# An antibody Fv against a Bacillota phage protein

A tyrosine in a loop of this Bacillota phage protein lies against both CDR-L1 and CDR-L3 of the starting antibody, in a site with many acidic side chains. Nothing here is measured: the structures and the effects on binding all come from a predictive model.

Target: MEVEKVLIIDELAQDFMHTPKVEQRGRDYILMFDFESESGSYEWTGITFKDVAKYRHTPDNMVNEDMLKAYNAVGIVKMSNWLKEESPIKNDKTYYNHYLIYFDGFGAYEFLGTNFIKGLNL

Starting Fv: VH: EVQLVESGGGLVQPGGSLRLSCAASGFTFNDYIMHWVRQAPGKGLEWVASININNGITSYADSVKGRFTISADTSKNTAYLQMNSLRAEDTAVYYCARFPRPGLGLDRKDYWGQGTLVTVSS VL: DIQMTQSPSSLSASVGDRVTITCRASQSVSKELAWYQQKPGKAPKLLIYSATKLQSGVPSRFSGSRSGTDFTLTISSLQPEDFATYYCQQSLLLIVTFGQGTKVEIK

Predicted complex (target, then binder):
Amino acid sequence: MEVEKVLIIDELAQDFMHTPKVEQRGRDYILMFDFESESGSYEWTGITFKDVAKYRHTPDNMVNEDMLKAYNAVGIVKMSNWLKEESPIKNDKTYYNHYLIYFDGFGAYEFLGTNFIKGLNL
Amino acid sequence: EVQLVESGGGLVQPGGSLRLSCAASGFTFNDYIMHWVRQAPGKGLEWVASININNGITSYADSVKGRFTISADTSKNTAYLQMNSLRAEDTAVYYCARFPRPGLGLDRKDYWGQGTLVTVSS
Amino acid sequence: DIQMTQSPSSLSASVGDRVTITCRASQSVSKELAWYQQKPGKAPKLLIYSATKLQSGVPSRFSGSRSGTDFTLTISSLQPEDFATYYCQQSLLLIVTFGQGTKVEIK
């Protein structure tokens, strides 16, 4: 499985206190996580994945080596079998990506979506 | 009190094998990633191998792939480095280490063993 | 593969000098970079984690900074106990890379 890192998430190189949270908002999914700020207080941020066809979470004790390739990053899985099987838009594959992000200790979070936006987009 | 104690070093001929042990105490062994780092005489630090105790995933430096195997026995709180097909350039002090990592309220302090000397010589 | 290029390989300095050591990553990486000190015959000791954060019990004359792919360790006023070899370390979870080391010697 080939993974291209498309965004480095420096917040994940910091300490964090809580399990990441996933919340569906209409067609979008918000992946929320906390991190230790420069001041030492813990703050929340997130990534909104747009127009998500499918979401899955793999617990940390069930992950494989390939899932670790998106450590501290938003990754795109190249030649994704999952995206191919789901075929969310058969005539426009350039609209959907298989997004992968790995949280050390919490596992892998994956989304078949059209885009993502960093920050809490409530 | 966290302690890491290496053992199993010694003199071995080229092509030989040794198994190093790293006995760990003072922390929840299964929560951590264990590393082997070596230092040839008068040289810098070289990472050798890592194991995530929780999920069993391993990683190796290119210089040792196919020759060295990292493993762990959680019932004994011990990590191992099986070294096969040893070469003169494998001569070094071998440290086991626990590096700090973000998250889960885990201890951010580094811990190193005292080191065990491996000499590969005719 | 991330490679860490550490410079200089050695330097000579006097007590009281400001010392700067640089590590450059071969590509964009996270802040998960550490600085270690090693004295002869001893295991390394952590000084700085997450590029900028001072480890507990480390004197405040040590500081770390980042600009893009360049990471810097600074000793603001060198003390006799600071003559040692210094290593940067990039950690990518299970894959670890050390810089080549910088030996700081008395002038």
């Amino acid at each position: 499985m080939e993974v291209e890192k498309v965004l480095i998430i420096d917040e994940l190189a910091q300490d964090f206190m809580h399990t990441p949270k996933v919340e569906q908002r209409g067609r979008d999914y918000i992946l929320m996580f906390d991190f230790e700020s420069e001041s030492g207080s813990y703050e929340w941020t997130g990534i909104t994945f747009k127009d998500v066809a499918k979401y899955r979470h793999t617990p940390d004790n069930m992950v494989n080596e390939d899932m670790l390739k998106a450590y501290n990053a938003v990754g795109i899985v190249k030649m994704s079998n999952w995206l191919k099987e789901e075929s969310p838009i058969k005539n426009d594959k350039t609209y959907y990506n298989h997004y992968l992000i790995y949280f050390d200790g919490f596992g892998a979070y994956e989304f078949l979506g059209t885009n993502f936006i960093k920050g809490l987009n409530l | 009190e966290v302690q890491l104690v290496e053992s199993g070093g010694g003199l071995v001929q080229p092509g030989g094998s040794l198994r190093l042990s790293c006995a760990a105490s003072g922390f929840t062994f299964n929560d951590y990633i264990m590393h082997w780092v070596r230092q040839a005489p008068g040289k810098g630090l070289e990472w050798v191998a890592s194991i995530n105790i929780n999920n069993g995933i391993t990683s190796y430096a290119d210089s040792v792939k196919g020759r060295f195997t990292i493993s762990a026995d959680t019932s004994k709180n011990t990590a191992y480095l099986q070294m096969n097909s040893l070469r003169a350039e494998d001569t070094a002090v071998y440290y086991c280490a626990r590096f700090p990592r973000p998250g889960l309220g885990l201890d951010r302090k580094d811990y190193w063993g005292q080191g065990t000397l491996v000499t590969v010589s005719s | 593969d991330i490679q860490m290029t550490q410079s200089p390989s050695s330097l000579s300095a006097s007590v009281g000098d400001r010392v700067t050591i640089t590590c450059r990553a071969s590509q964009s990486v996270s802040k998960e970079l550490a600085w270690y000190q090693q004295k002869p015959g001893k295991a390394p000791k952590l000084l700085i984690y997450s590029a900028t954060k001072l480890q507990s019990g480390v004197p405040s004359r040590f500081s770390g900074s980042r600009s893009g792919t360049d990471f810097t360790l600074t000793i603001s006023s060198l003390q006799p106990e600071d003559f040692a070899t210094y290593y940067c370390q990039q950690s990518l979870l299970l894959i670890v890379t050390f810089g080549q080391g910088t030996k700081v010697e008395i002038k």

Antibody residues are marked VH or VL and numbered sequentially along each chain. Unmarked residues belong to the target.

## CDR-H3 and its neighbouring loops

Design 1 combines VH Asn55His, VH Arg101His and VL Leu92Pro. The original residues, in order, hydrogen-bond to the Asp60 backbone, form a salt bridge with Asp104 and rest against Tyr71. Predicted affinity drops sharply, and the starting Fv remains the running best. The model finds no reliable placement for the variant. Losing several anchors together could explain this, but no single mutation can be blamed.

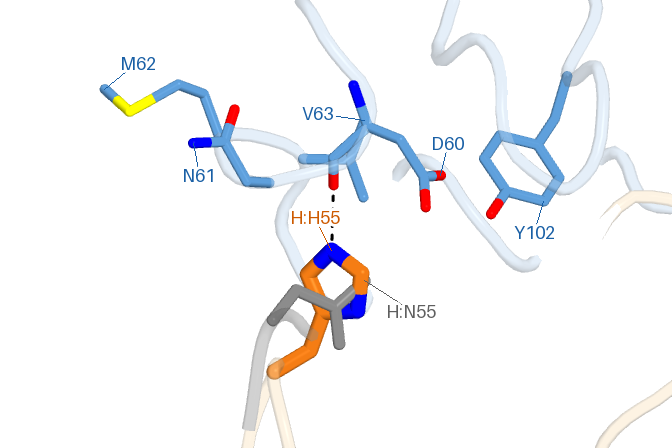
VH Asn55His near Asp60, Asn61 and Val63, with the old side chain gray, the new one orange and target residues blue. Throughout, dashed lines are the polar contacts of just the one model drawn; the text counts only contacts that most of the models share.

Design 2 makes one mutation, VH Pro102His, where the proline lies against Ala13 and Gln14. Modelled engagement improves, and this becomes the running best. Histidine contacts Gln14 and Asp15, while VL Ser30 gains hydrogen bonds to Asp10 and Asn72. A polar side chain and a freer backbone probably suit this target loop better.

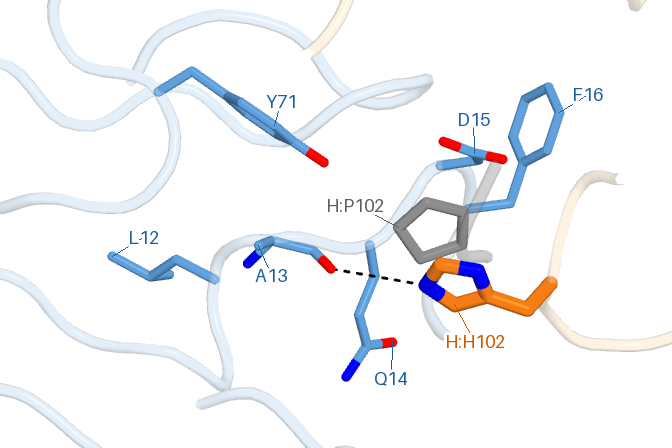
VH Pro102His beside Ala13, Gln14 and Asp15.

Design 3 carries VH His102Pro, VH Arg108Lys and VL Leu93Phe. Besides the histidine's contacts, this affects a salt bridge from VH Arg108 to Glu36 and the seat of VL Leu93 among Leu68, Tyr71, Tyr102 and Asp104. The combination greatly impairs predicted binding and is dropped. Proline returns to Ala13 and Gln14, lysine pairs with Asp15, and phenylalanine keeps the leucine's neighbours. Undoing the histidine likely explains part of the loss.

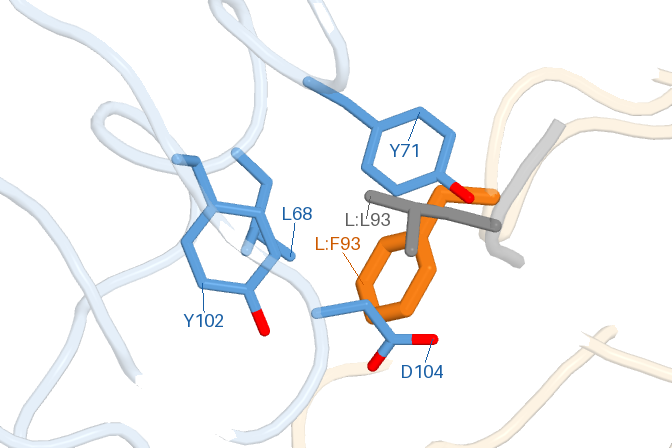
VL Leu93Phe among Leu68, Tyr71, Tyr102 and Asp104.

Design 4 introduces VH Asn52Leu, VH His102Lys and VH Leu104Pro. The asparagine only grazes Asp104, the histidine meets Gln14 and Asp15, and the leucine brushes Phe16 and His18. Against the running best, it ranks far higher for predicted binding, and all three mutations are carried forward.

VH Lys102 runs alongside Ala13 through Phe16, hydrogen-bonds to the Leu12 backbone, Tyr71 and Asn72, and forms a salt bridge with Asp104. VH Pro104 settles against Phe16, Met17, His18 and Phe106, while VH Leu52 makes little contact. Lysine's reach and charge appear to link separate target loops, although this design cannot apportion the credit.

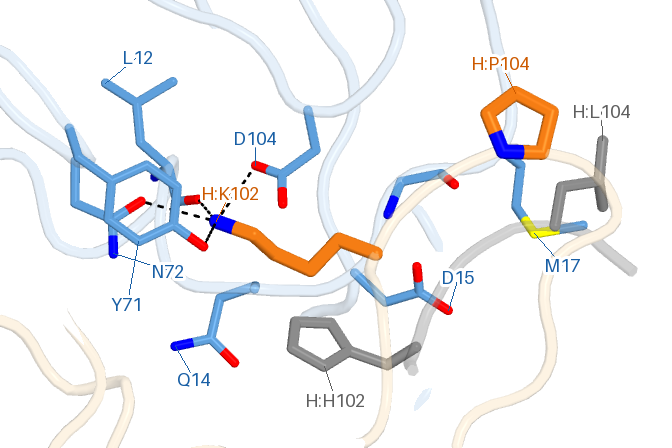
VH His102Lys and VH Leu104Pro with Leu12, Phe16, Met17, Tyr71, Asn72 and Asp104.

## The Phe16 loop and the light-chain edge

Design 5 tests VH Gly103Ala, VH Pro104Ile and VH Arg108Lys. The glycine backbone bonds to Asp15, the proline covers the Phe16 patch, and the arginine now leans on Asp15. Predicted affinity stays flat, so design 4 holds. Alanine makes a backbone hydrogen bond with Asp104, and isoleucine makes one with Phe16 while touching Met17 and Phe106. These may offset the loss of the VH Lys102 salt bridge.

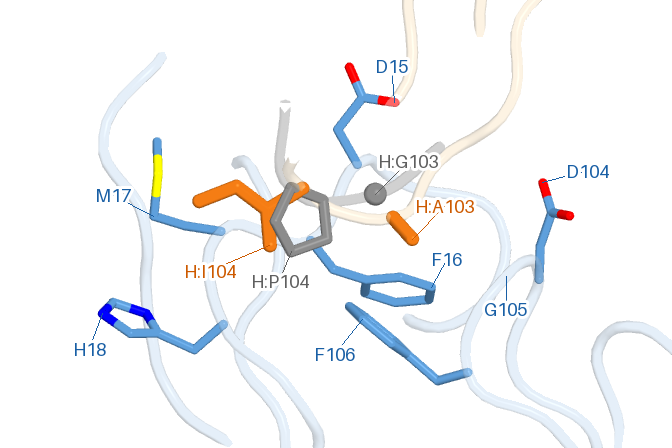
VH Pro104Ile and VH Gly103Ala near Phe16, Met17, Asp104 and Phe106.

Design 6 brings VH Pro104Ala, VL Ser28Asp and VL Ser30Asn. The proline sits on its largely hydrophobic patch, VL Ser28 skims Ile8, and VL Ser30 hydrogen-bonds to Asn72. Computed engagement is reduced, and the mutations are discarded. Alanine bonds to the Phe16 backbone and touches Met17 but no longer reaches Phe106, suggesting it is too small. The aspartate finds no stable partner, and the asparagine turns to Asp10 and Ala13.

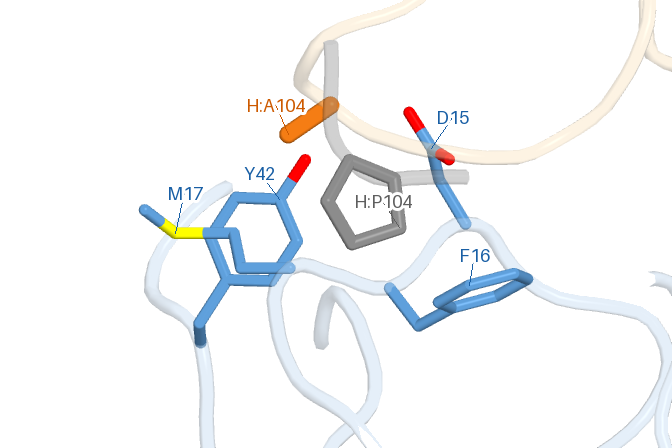
VH Pro104Ala near Asp15, Phe16 and Met17, with the old binder overlaid on the new pose.

Design 7 combines VH Lys102Asp, VL Ser28Asn and VL Glu32Tyr. The lysine holds its polar network, the serine is marginal at Ile8, and the glutamate hydrogen-bonds to Tyr71 and Asn72. The set severely weakens predicted binding and is not kept. No dependable bound arrangement emerges. Placing a short, negative side chain near Asp15 and Asp104 is a plausible cause, though the bulky tyrosine could contribute.

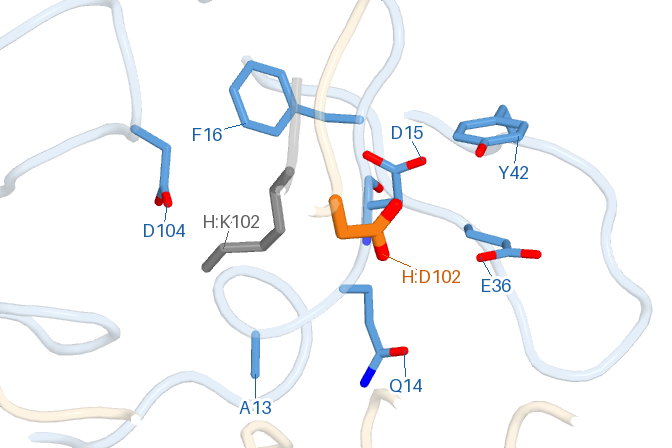
VH Lys102Asp near Asp15, Phe16 and Asp104, with the variant overlaid on the earlier design's pose.

Design 8 makes VH Asn55Lys, VH Pro104Phe and VL Leu93Ile. These replace a hydrogen bond to the Asp60 backbone, the proline's fit against Phe16, and leucine contacts with Leu68, Tyr71 and Tyr102. It ranks far below the running best in predicted binding. Lysine gains a salt bridge to Asp60, but phenylalanine has no lasting target contact, and isoleucine touches only Tyr71 and Asp104. The aromatic ring may be too large for the proline's place.

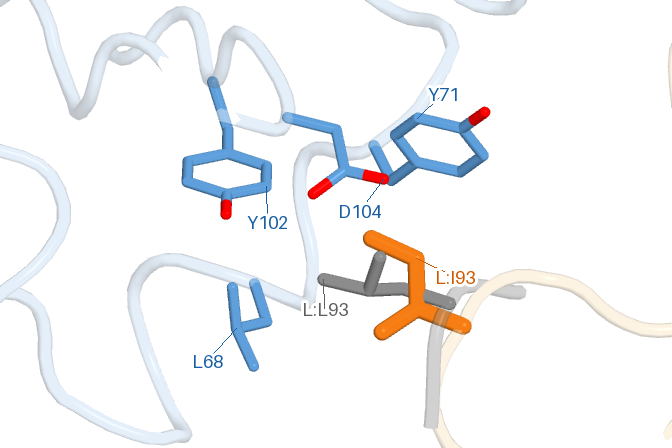
VL Leu93Ile beside Leu68, Tyr71, Tyr102 and Asp104.

Design 9 is VL Glu32Asp alone, shortening a side chain that bonds to Tyr71 and Asn72. Expected affinity is essentially unchanged, and glutamate stays. Aspartate keeps only the Asn72 bond, so this position's contact with Tyr71 seems dispensable.

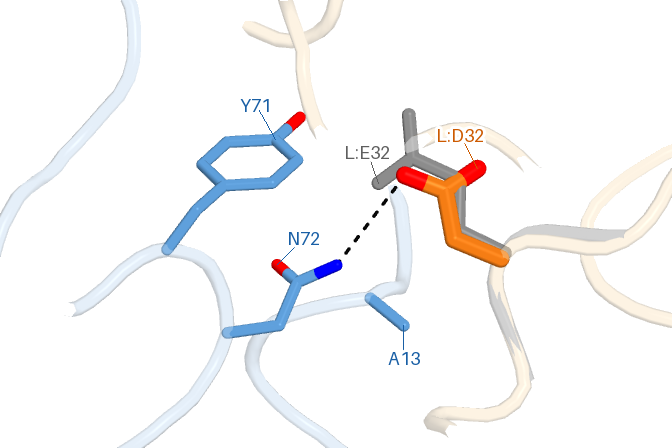
VL Glu32Asp near Ala13, Tyr71 and Asn72.

## The rim and the Asp60 side

Design 10 contains VH Leu52Ile, VL Tyr49Ser and VL Ser91Arg. The old residues make only glancing contact: the leucine with Leu68 and Tyr102, the tyrosine with Glu36, and the serine with Tyr71. Modelled engagement is comparable to the running best, which stands. Isoleucine remains peripheral and neither new VL residue holds a target contact, which probably explains the tolerance.

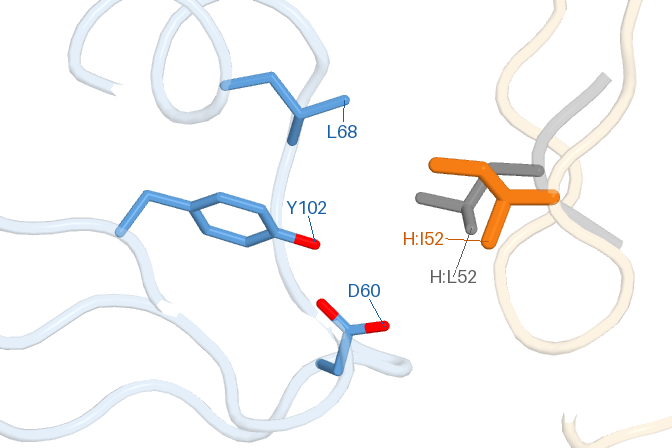
VH Leu52Ile near Asp60, Leu68 and Tyr102.

Design 11 tests VH Arg108Phe, where arginine rests against Asp15. The mutation leaves predicted binding about where it was and is not adopted. Phenylalanine touches the same residue, suggesting that a positive charge is optional here.

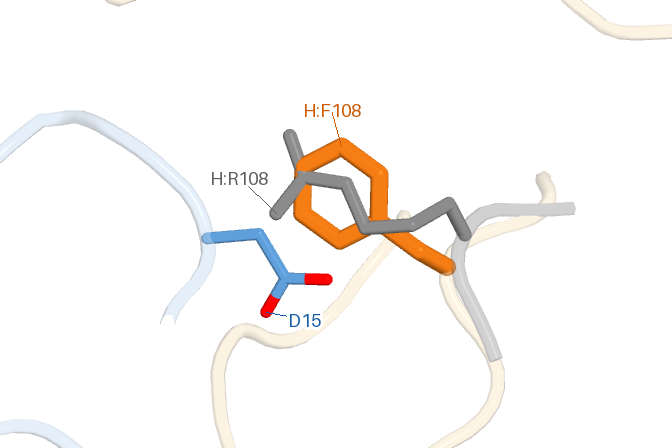
VH Arg108Phe beside Asp15.

Design 12 combines VH Asn54Asp, VL Ser50Asp and VL Leu92Ile. The asparagine hydrogen-bonds to Asp60, the serine brushes Ala13 and Gln14, and the leucine grazes Lys5 and Tyr71. Compared with design 4, it ranks much lower for predicted binding and is set aside. VH Asp54 now puts a negative charge close to Asp60, while both VL substitutions stay marginal. Repulsion is the likeliest explanation, and VH Lys102 also loses its Asn72 bond.

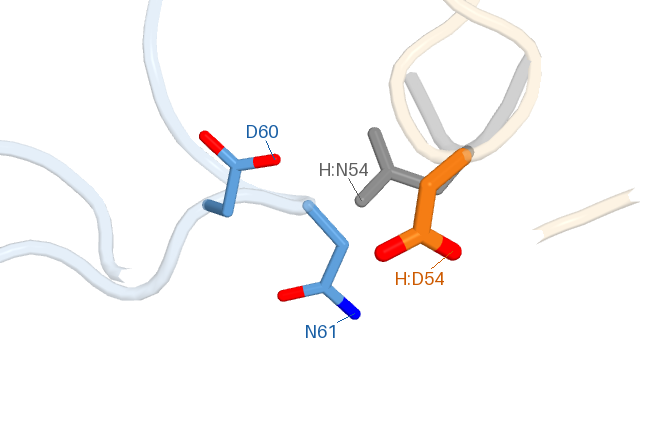
VH Asn54Asp near Asp60 and Asn61.

Design 13 alters CDR-H2 with VH Asn54Ala, VH Asn55Tyr and VH Ile57His. Both asparagines bond to Asp60, and the isoleucine lies along Val63, Asn64, Glu65 and Leu68. Predicted affinity goes down, leaving the running best in place. Alanine disengages, tyrosine leans on Asp60 and Asn61, and histidine bonds to the Val63 backbone. That new bond apparently cannot replace the lost polar grip on Asp60, which includes a salt bridge from VH Arg101.

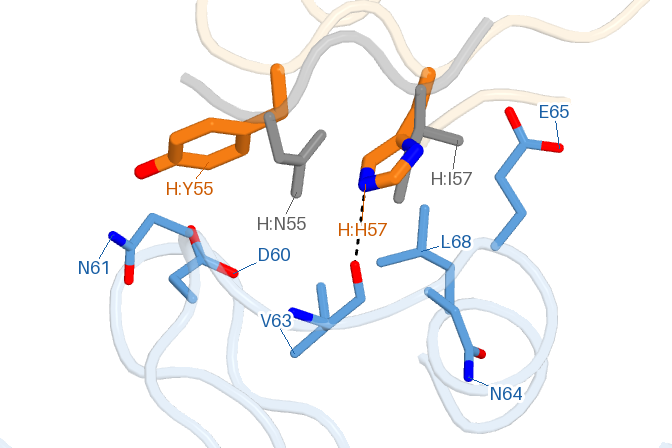
VH Ile57His and VH Asn55Tyr along Asp60, Asn61, Val63 and Leu68.

## Around Leu68 and Tyr71

Design 14 carries VH Ile57Phe, VL Leu93Ser and VL Leu94Asp. All three original side chains touch Leu68, and VL Leu93 also meets Tyr71 and Tyr102. Computed engagement is greatly reduced, and none is retained. The model cannot settle on a complex. Making two hydrophobic neighbours of Leu68 polar while enlarging another may spoil this patch.

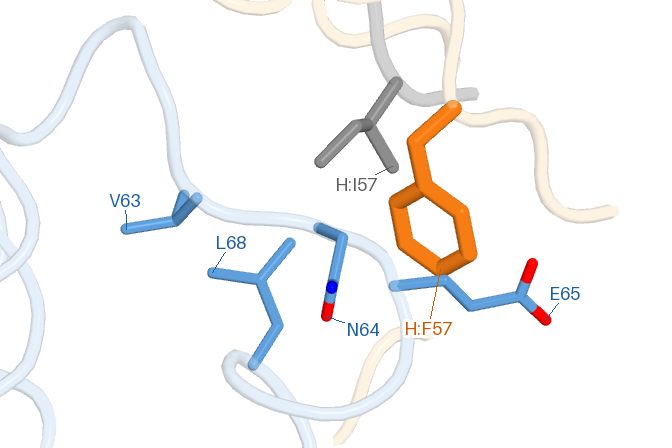
VH Ile57Phe near Val63, Asn64, Glu65 and Leu68.

Design 15 is VL Leu92Gly alone, removing a side chain that only skims Lys5 and Tyr71. It has no clear effect on predicted binding, so design 4 stays. Glycine still lies lightly against Tyr71, and the leucine seems to contribute little.

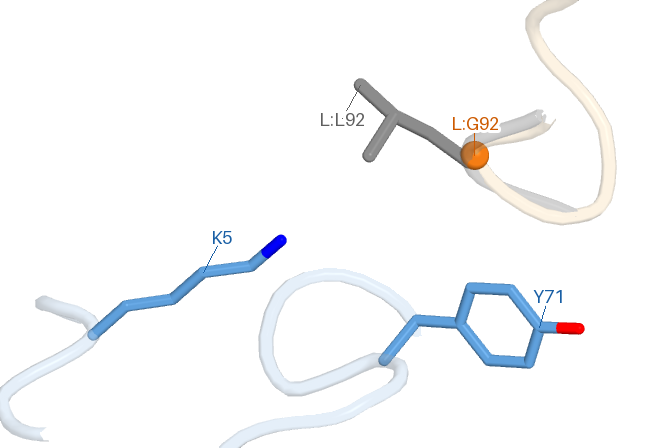
VL Leu92Gly near Lys5 and Tyr71.

Design 16 makes only VH Lys102Pro, at the residue linking Leu12, Tyr71, Asn72 and Asp104. It ranks far beneath the running best for predicted binding and is rejected. Proline touches just Phe16, and the lysine's hydrogen bonds and salt bridge are gone. This isolated mutation supports a central role for the lysine, though proline's rigid backbone may add to the cost.

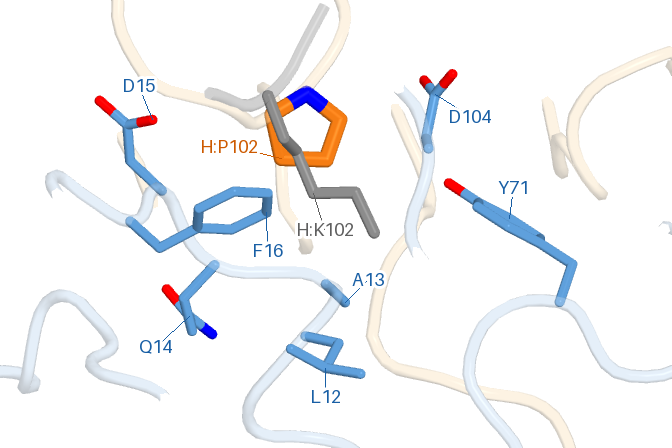
VH Lys102Pro among Leu12, Phe16, Tyr71 and Asp104.

Design 17 combines VH Leu52Lys, VL Leu92Asp and VL Leu93Ala. The first two leucines are peripheral, while VL Leu93 contacts Leu68, Tyr71 and Tyr102. Predicted affinity goes up, making this the running best. VH Lys52 forms a salt bridge with Asp60 and bonds to its backbone, VL Asp92 pairs with Lys5, and VL Ala93 keeps contact with Tyr71. Turning marginal hydrophobic positions into complementary charges plausibly drives the gain, though none of these mutations is tested alone.

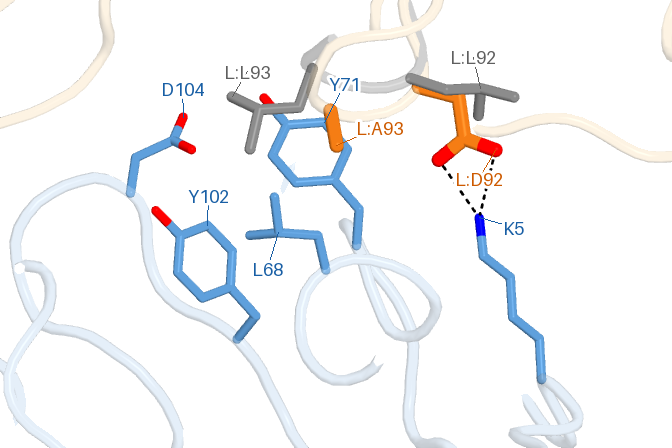
VL Leu93Ala and VL Leu92Asp with Lys5, Leu68, Tyr71 and Tyr102.

## The resulting interface

Design 17 is the overall best, with a confidently modelled interface and predicted binding far above the start. It differs from the starting Fv by VH Asn52Lys, VH Pro102Lys, VH Leu104Pro, VL Leu92Asp and VL Leu93Ala.

Final Fv: VH: EVQLVESGGGLVQPGGSLRLSCAASGFTFNDYIMHWVRQAPGKGLEWVASIKINNGITSYADSVKGRFTISADTSKNTAYLQMNSLRAEDTAVYYCARFPRKGPGLDRKDYWGQGTLVTVSS VL: DIQMTQSPSSLSASVGDRVTITCRASQSVSKELAWYQQKPGKAPKLLIYSATKLQSGVPSRFSGSRSGTDFTLTISSLQPEDFATYYCQQSDALIVTFGQGTKVEIK

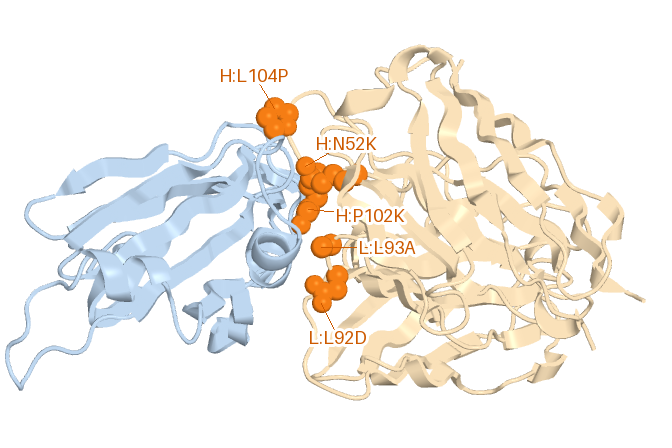
The final complex, with the target pale blue, the binder pale orange and side chains that differ from the start as orange spheres.

The predictions most clearly favor a long, positive side chain at VH position 102, reaching Asp104, Tyr71 and Asn72. At VH position 104, they favor a medium-sized hydrophobic residue against Met17 and Phe106, with proline or isoleucine appearing preferable to alanine or phenylalanine.

Asp60 appears to want hydrogen-bond donors and positive charge, supplied by VH Lys52, VH Asn54 and VH Asn55. Leu68 is covered by the aliphatic VH Ile57 and VL Leu94. An acid at VL position 92 can pair with Lys5, and alanine suffices beside it at VL position 93. VH position 108 and VL position 32 tolerate the single substitutions tried.

The predictions argue against proline at VH position 102. Less firmly, because the evidence comes from combined mutations, they also disfavor acids at VH positions 54 and 102, and stripping the hydrophobic cover from Leu68.